# Substitutions in a minibinder against a DUF1653 protein

The target is a DUF1653 domain-containing protein from Microbacterium.

Target sequence: MGLPSGAQGGSHRRREDNMDRVIDPRFESRQVTDDEWLIVDHRYGPNDLRGTVACVYRVEDGVVDVVWLRDLPLAGCYQTVFDVLEDIRRFYVHEEHKHLHAV

Starting binder sequence: MREMLREIATGKLTMPQLIKATFDLLLVIQEKIDAGKRELKPEMMSILKSLRSYLKADPEIRNNSDIQIALEFIENLIGRVRAMN

All structures and binding outcomes here are computed predictions, not measurements.

## Round 1

Q: What does L26Q/Q30R, in binder helix 2, do to the starting design?

A: Computed binding goes down sharply. Binder L26 and Q30 originally rest against target L49, with Q30 also hydrogen bonding to target D48 and the L49 backbone. The variant has no reliable placement. Polar glutamine may cover leucine poorly, and arginine may be too long for those bonds. The starting design remains the parent sequence.

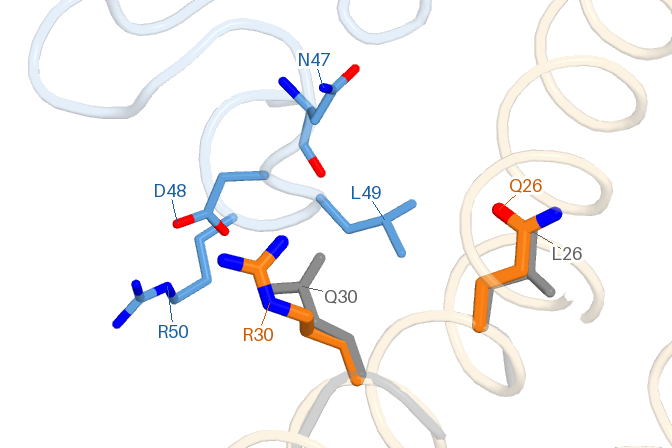
L26Q/Q30R overlaid on the parent pose near target D48 and L49, with old side chains gray, new ones orange and target residues blue. Each close-up shows one of several predicted models, with close polar atoms joined by dashes; the text follows the consensus of the predictions, so the two can differ.

## Round 2

Q: How does E72I/L77Y, in binder helix 5, fare?

A: Computed binding goes down steeply, leaving the pose uncertain. In the parent sequence, E72 has no stable target partner and L77 only grazes target L49, so the contacts do not explain the loss.

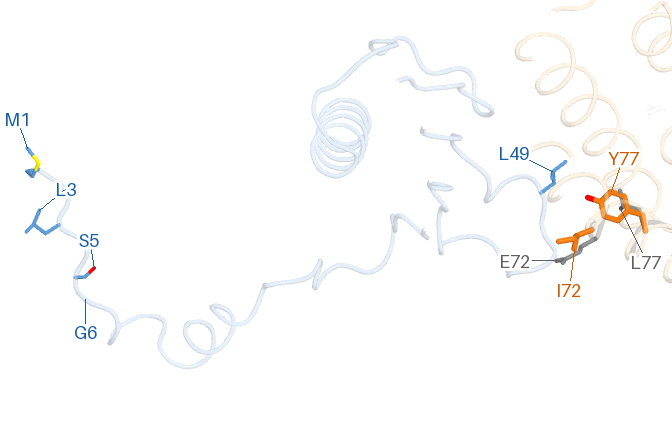
E72I/L77Y with target M1, L3 and L49.

## Round 3

Q: What follows from I19V/F73Y, in binder helices 2 and 5?

A: Computed binding goes down. Binder Y73 lies against target N47, L49 and T52, as F73 does. The shorter binder V19 still skims target C55 and Y57 but loses a faint touch on target L69. Burying tyrosine's hydroxyl may be costly, though either substitution could be responsible.

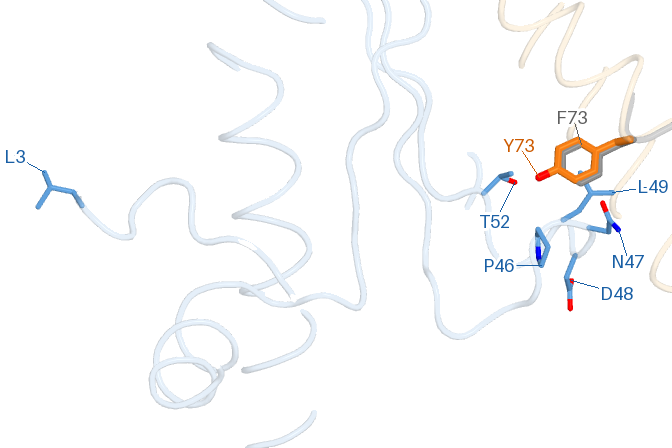
F73Y beside target N47, L49 and T52.

## Round 4

Q: What is the effect of F73Q/N76I, both in binder helix 5?

A: Computed binding drops a long way, and no dependable complex emerges. Glutamine removes the ring that covers target N47, L49 and T52, while isoleucine replaces an amide lying against target N47. Swapping polar and nonpolar character at both positions plausibly mismatches this surface.

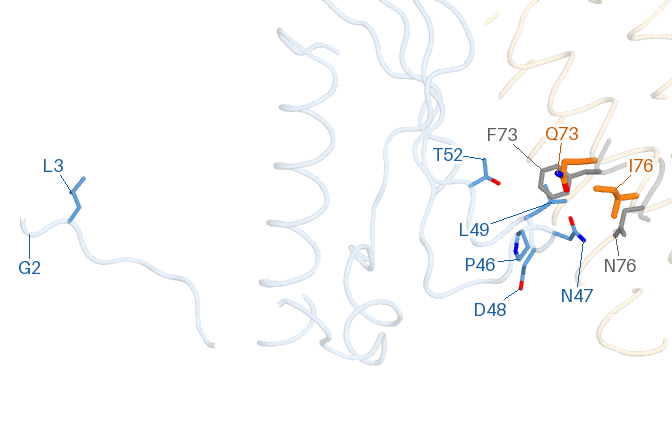
F73Q/N76I near target N47, L49 and T52.

## Round 5

Q: How does the binder respond to L26P/N76Q, in helices 2 and 5?

A: Computed binding goes down heavily. Binder L26 normally meets target L49, and binder N76 meets target N47, but the variant's contacts cannot be trusted. Proline lacks a backbone amide hydrogen and probably distorts helix 2, although the longer glutamine may contribute too.

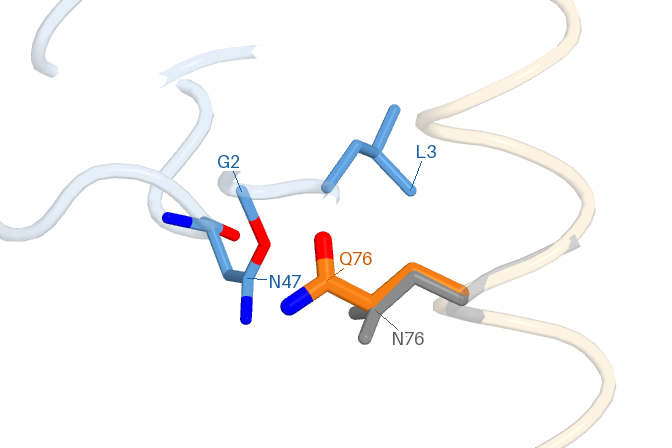
N76Q superimposed on the parent pose beside target G2, L3 and N47.

## Round 6

Q: What happens with K20L/Q30H, in binder helix 2?

A: Computed binding falls sharply, with no clear docking position. Both original residues make hydrogen bonds: binder K20 to the backbone of target L69, and binder Q30 to target D48 and the L49 backbone. Leucine's side chain cannot make such bonds, and histidine's rigid ring may not reproduce glutamine's geometry.

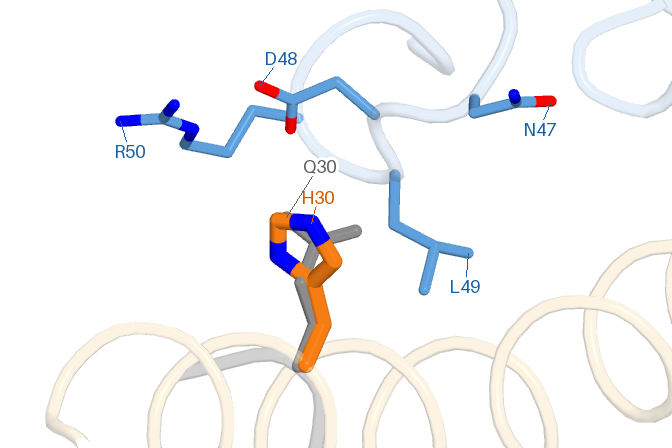
Q30H placed on the parent pose near target D48 and L49.

## Round 7

Q: Where does E72L/F73I, in binder helix 5, take the design?

A: Computed binding goes far down, and the binder's placement becomes unreliable. Binder E72 has no lasting contact to lose, whereas F73 spans target N47, L49 and T52. Branched isoleucine may fill that space poorly, but its effect is not isolated.

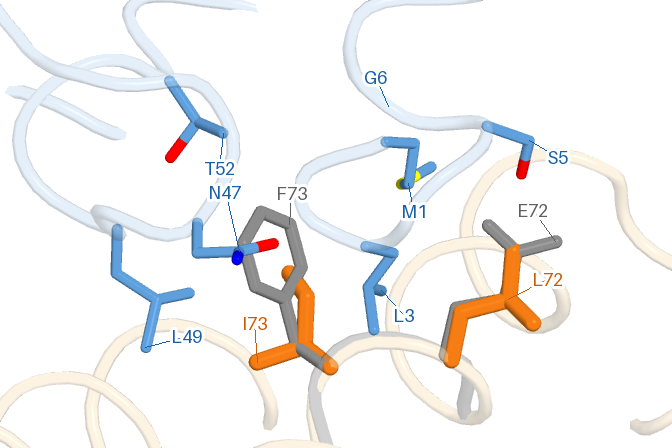
E72L/F73I overlaid on the parent pose with target N47, L49 and T52.

## Round 8

Q: What follows from D34E/S65G, in binder helices 2 and 5?

A: Computed binding goes up sharply. Binder D34 has no stable partner, but the longer E34 reaches target R50 to form a salt bridge, despite the like charge of target D48 nearby. Binder S65 rests on target V32, whereas G65 hydrogen bonds through its backbone to target E36, perhaps because losing the side chain allows a closer approach. Either substitution could drive the gain, and both join the parent sequence.

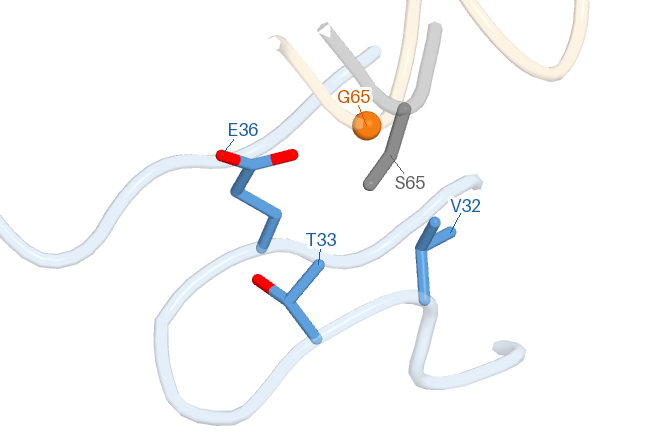
S65G beside target V32, T33 and E36.

## Round 9

Q: How does F23W/F73W, in binder helices 2 and 5, compare with the new parent sequence?

A: Computed binding goes down steeply, without a trustworthy pose. Both binder phenylalanines press on target L49 and T52, with F23 also reaching target L69 and F73 reaching target N47. Two larger rings may overcrowd this shared patch.

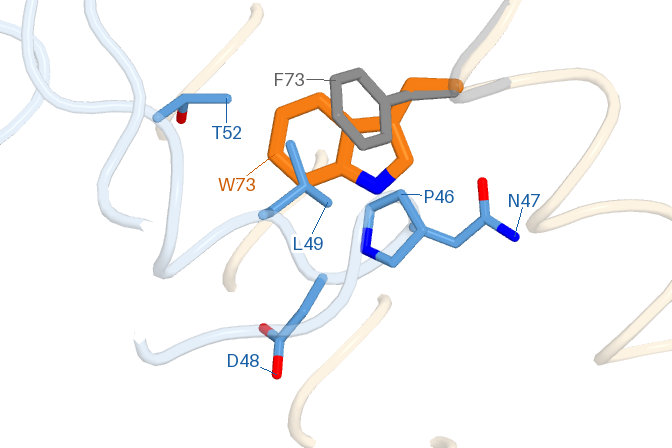
F73W superimposed on the parent pose near target N47, L49 and T52.

## Round 10

Q: What does T10S/D66F, in binder helices 1 and 5, do?

A: Computed binding goes up by a wide margin. Binder D66 touches target C55 and hydrogen bonds to target Y57, but sits near the negative charge of target E36. F66 gives up that bond and lies across target strand residues E36, W37 and C55. Relieving repulsion and adding nonpolar contact probably explain the gain, since binder position 10 has no steady contact before or after, though neither substitution is tested alone. Both are carried forward.

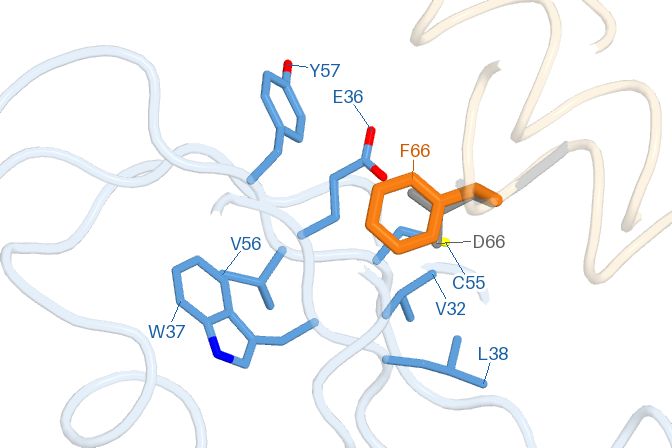
D66F with target E36, W37, C55 and Y57.

## Round 11

Q: What is the effect of F23V/F66W, in binder helices 2 and 5?

A: Computed binding goes down greatly. Binder V23 keeps contact with target L69 but loses target L49 and T52. Binder W66 retains the partners of F66 and adds target L38, while binder L27 picks up target R50. These additions may fail to offset the gap left by valine, or tryptophan may itself fit poorly.

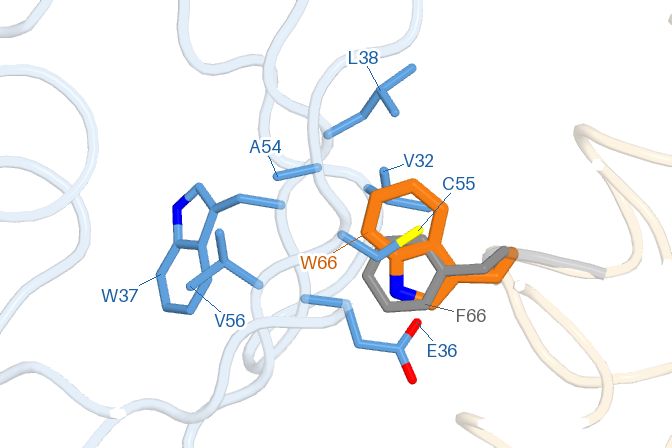
F66W near target E36, W37, L38 and C55.

## Round 12

Q: How does A9E/I78M, in binder helices 1 and 5, fare?

A: Computed binding stays about level. Neither position consistently touches the target before or after substitution, which likely explains the tolerance. The parent sequence is kept.

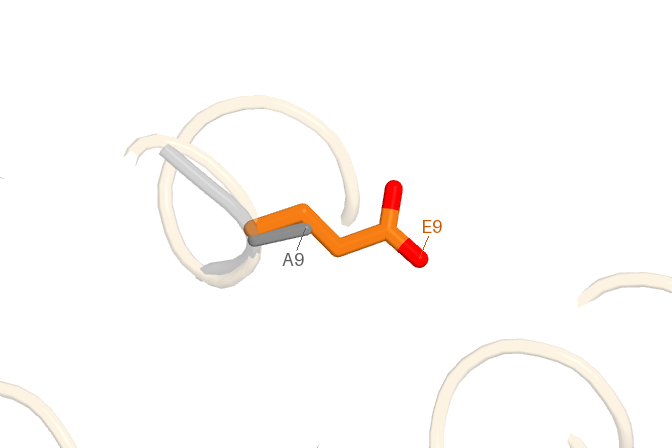
A9E, with no target residue close enough to draw.

## Round 13

Q: What happens with L26Y/F73I, in binder helices 2 and 5?

A: Computed binding goes down. Binder Y26 and I73 still meet target L49, but I73 lacks phenylalanine's contacts with target N47 and T52. Binder F23 also loses target L49, and binder N76 loses target N47. New contacts from binder L27, L77 and R80, to target R50, L49 and the N47 backbone respectively, apparently do not make up for the disturbed packing.

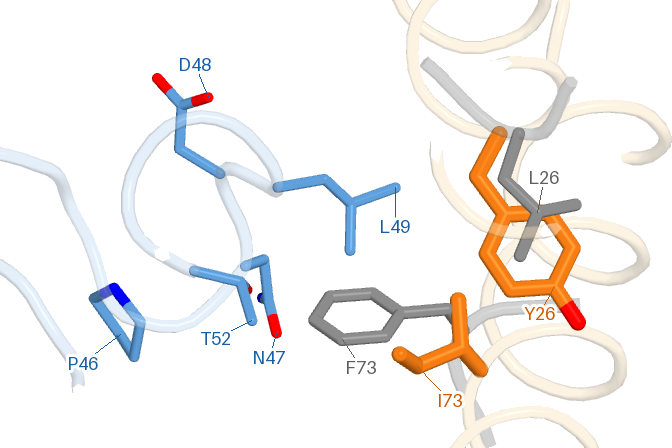
L26Y/F73I around target N47, L49 and T52.

## Round 14

Q: How does the binder respond to F23L/R80N, in helices 2 and 5?

A: Computed binding declines. Binder L23 holds target L69 but loses target L49 and T52, and binder N80 lacks arginine's glancing contact with target N47. Binder L26 and Q30 stop packing against target L49, and binder F73 leaves target T52. Meanwhile, binder P16 gains target Y57, and binder K20 gains target V67 and the W68 backbone. As with valine, a smaller residue at binder position 23 may loosen the cluster around target L49.

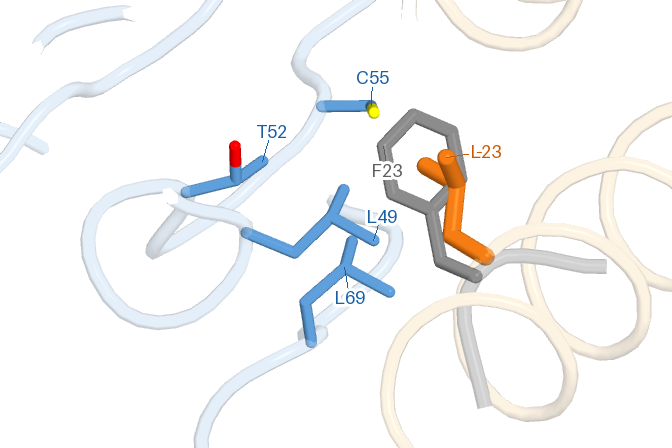
F23L with target L49, T52, C55 and L69.

## Round 15

Q: Where does E34W/F66H, in binder helices 2 and 5, take the design?

A: Computed binding is essentially unchanged. Binder W34 trades the salt bridge for packing against target D48 and R50. Binder H66 touches target E36, C55 and V56 and hydrogen bonds to the target backbone at W37 and V56. Binder I19, N64 and R80 also gain contacts. Gains and losses may balance, and neither substitution is kept.

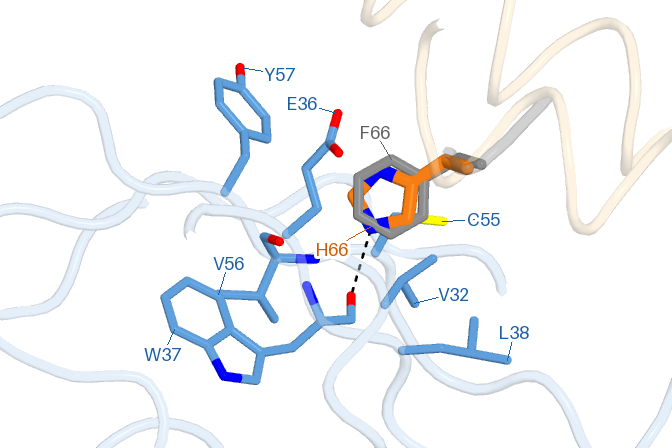
F66H beside target E36, W37, C55 and V56.

## Round 16

Q: What does E34M/F73L, in binder helices 2 and 5, do?

A: Computed binding holds roughly steady. Binder M34 leans on target R50 without a salt bridge, and binder L27 joins it there. Binder L73 keeps target N47 and L49 but loses target T52. Leucine seems an adequate replacement in this pairing, but the parent sequence stays.

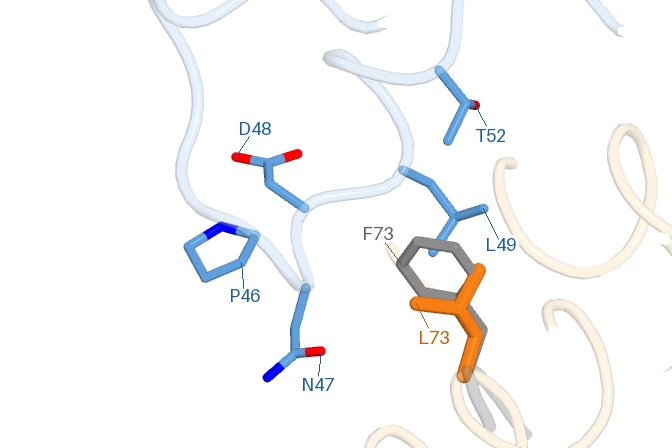
F73L near target N47, L49 and T52.

## The resulting design

The best design carries T10S/D34E/S65G/D66F, with computed binding far above that of the start.

Final sequence: MREMLREIASGKLTMPQLIKATFDLLLVIQEKIEAGKRELKPEMMSILKSLRSYLKADPEIRNNGFIQIALEFIENLIGRVRAMN

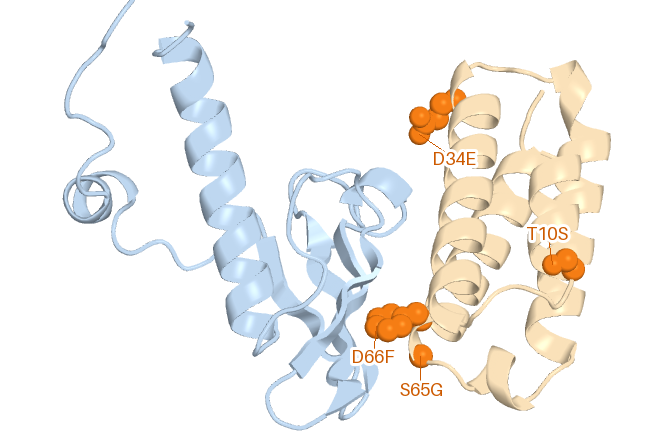
The whole final complex, with the target pale blue, the binder pale orange and side chains that differ from the start as orange spheres.

## What this target wants

Substitutions come in pairs throughout, so individual preferences are inferences. Around target N47, L49 and T52, the predictions favor snug nonpolar packing from binder F23, L26 and F73, with leucine a possible alternative at 73. Binder amides flank this cluster: Q30 hydrogen bonds to target D48 and the L49 backbone, and N76 rests on target N47.

On the target's strands, they favor binder G65 with its backbone hydrogen bond, an uncharged ring such as phenylalanine or perhaps histidine at 66, and nonpolar binder I69 against target V32 and L38. Binder position 34 appears to benefit from reaching target R50, with or without a charge.

The predictions argue against aspartate at binder position 66, smaller side chains at 23, paired tryptophans at 23 and 73, and isoleucine, glutamine or tyrosine at 73. Every variant that replaces binder L26, Q30 or N76 also has lower computed binding.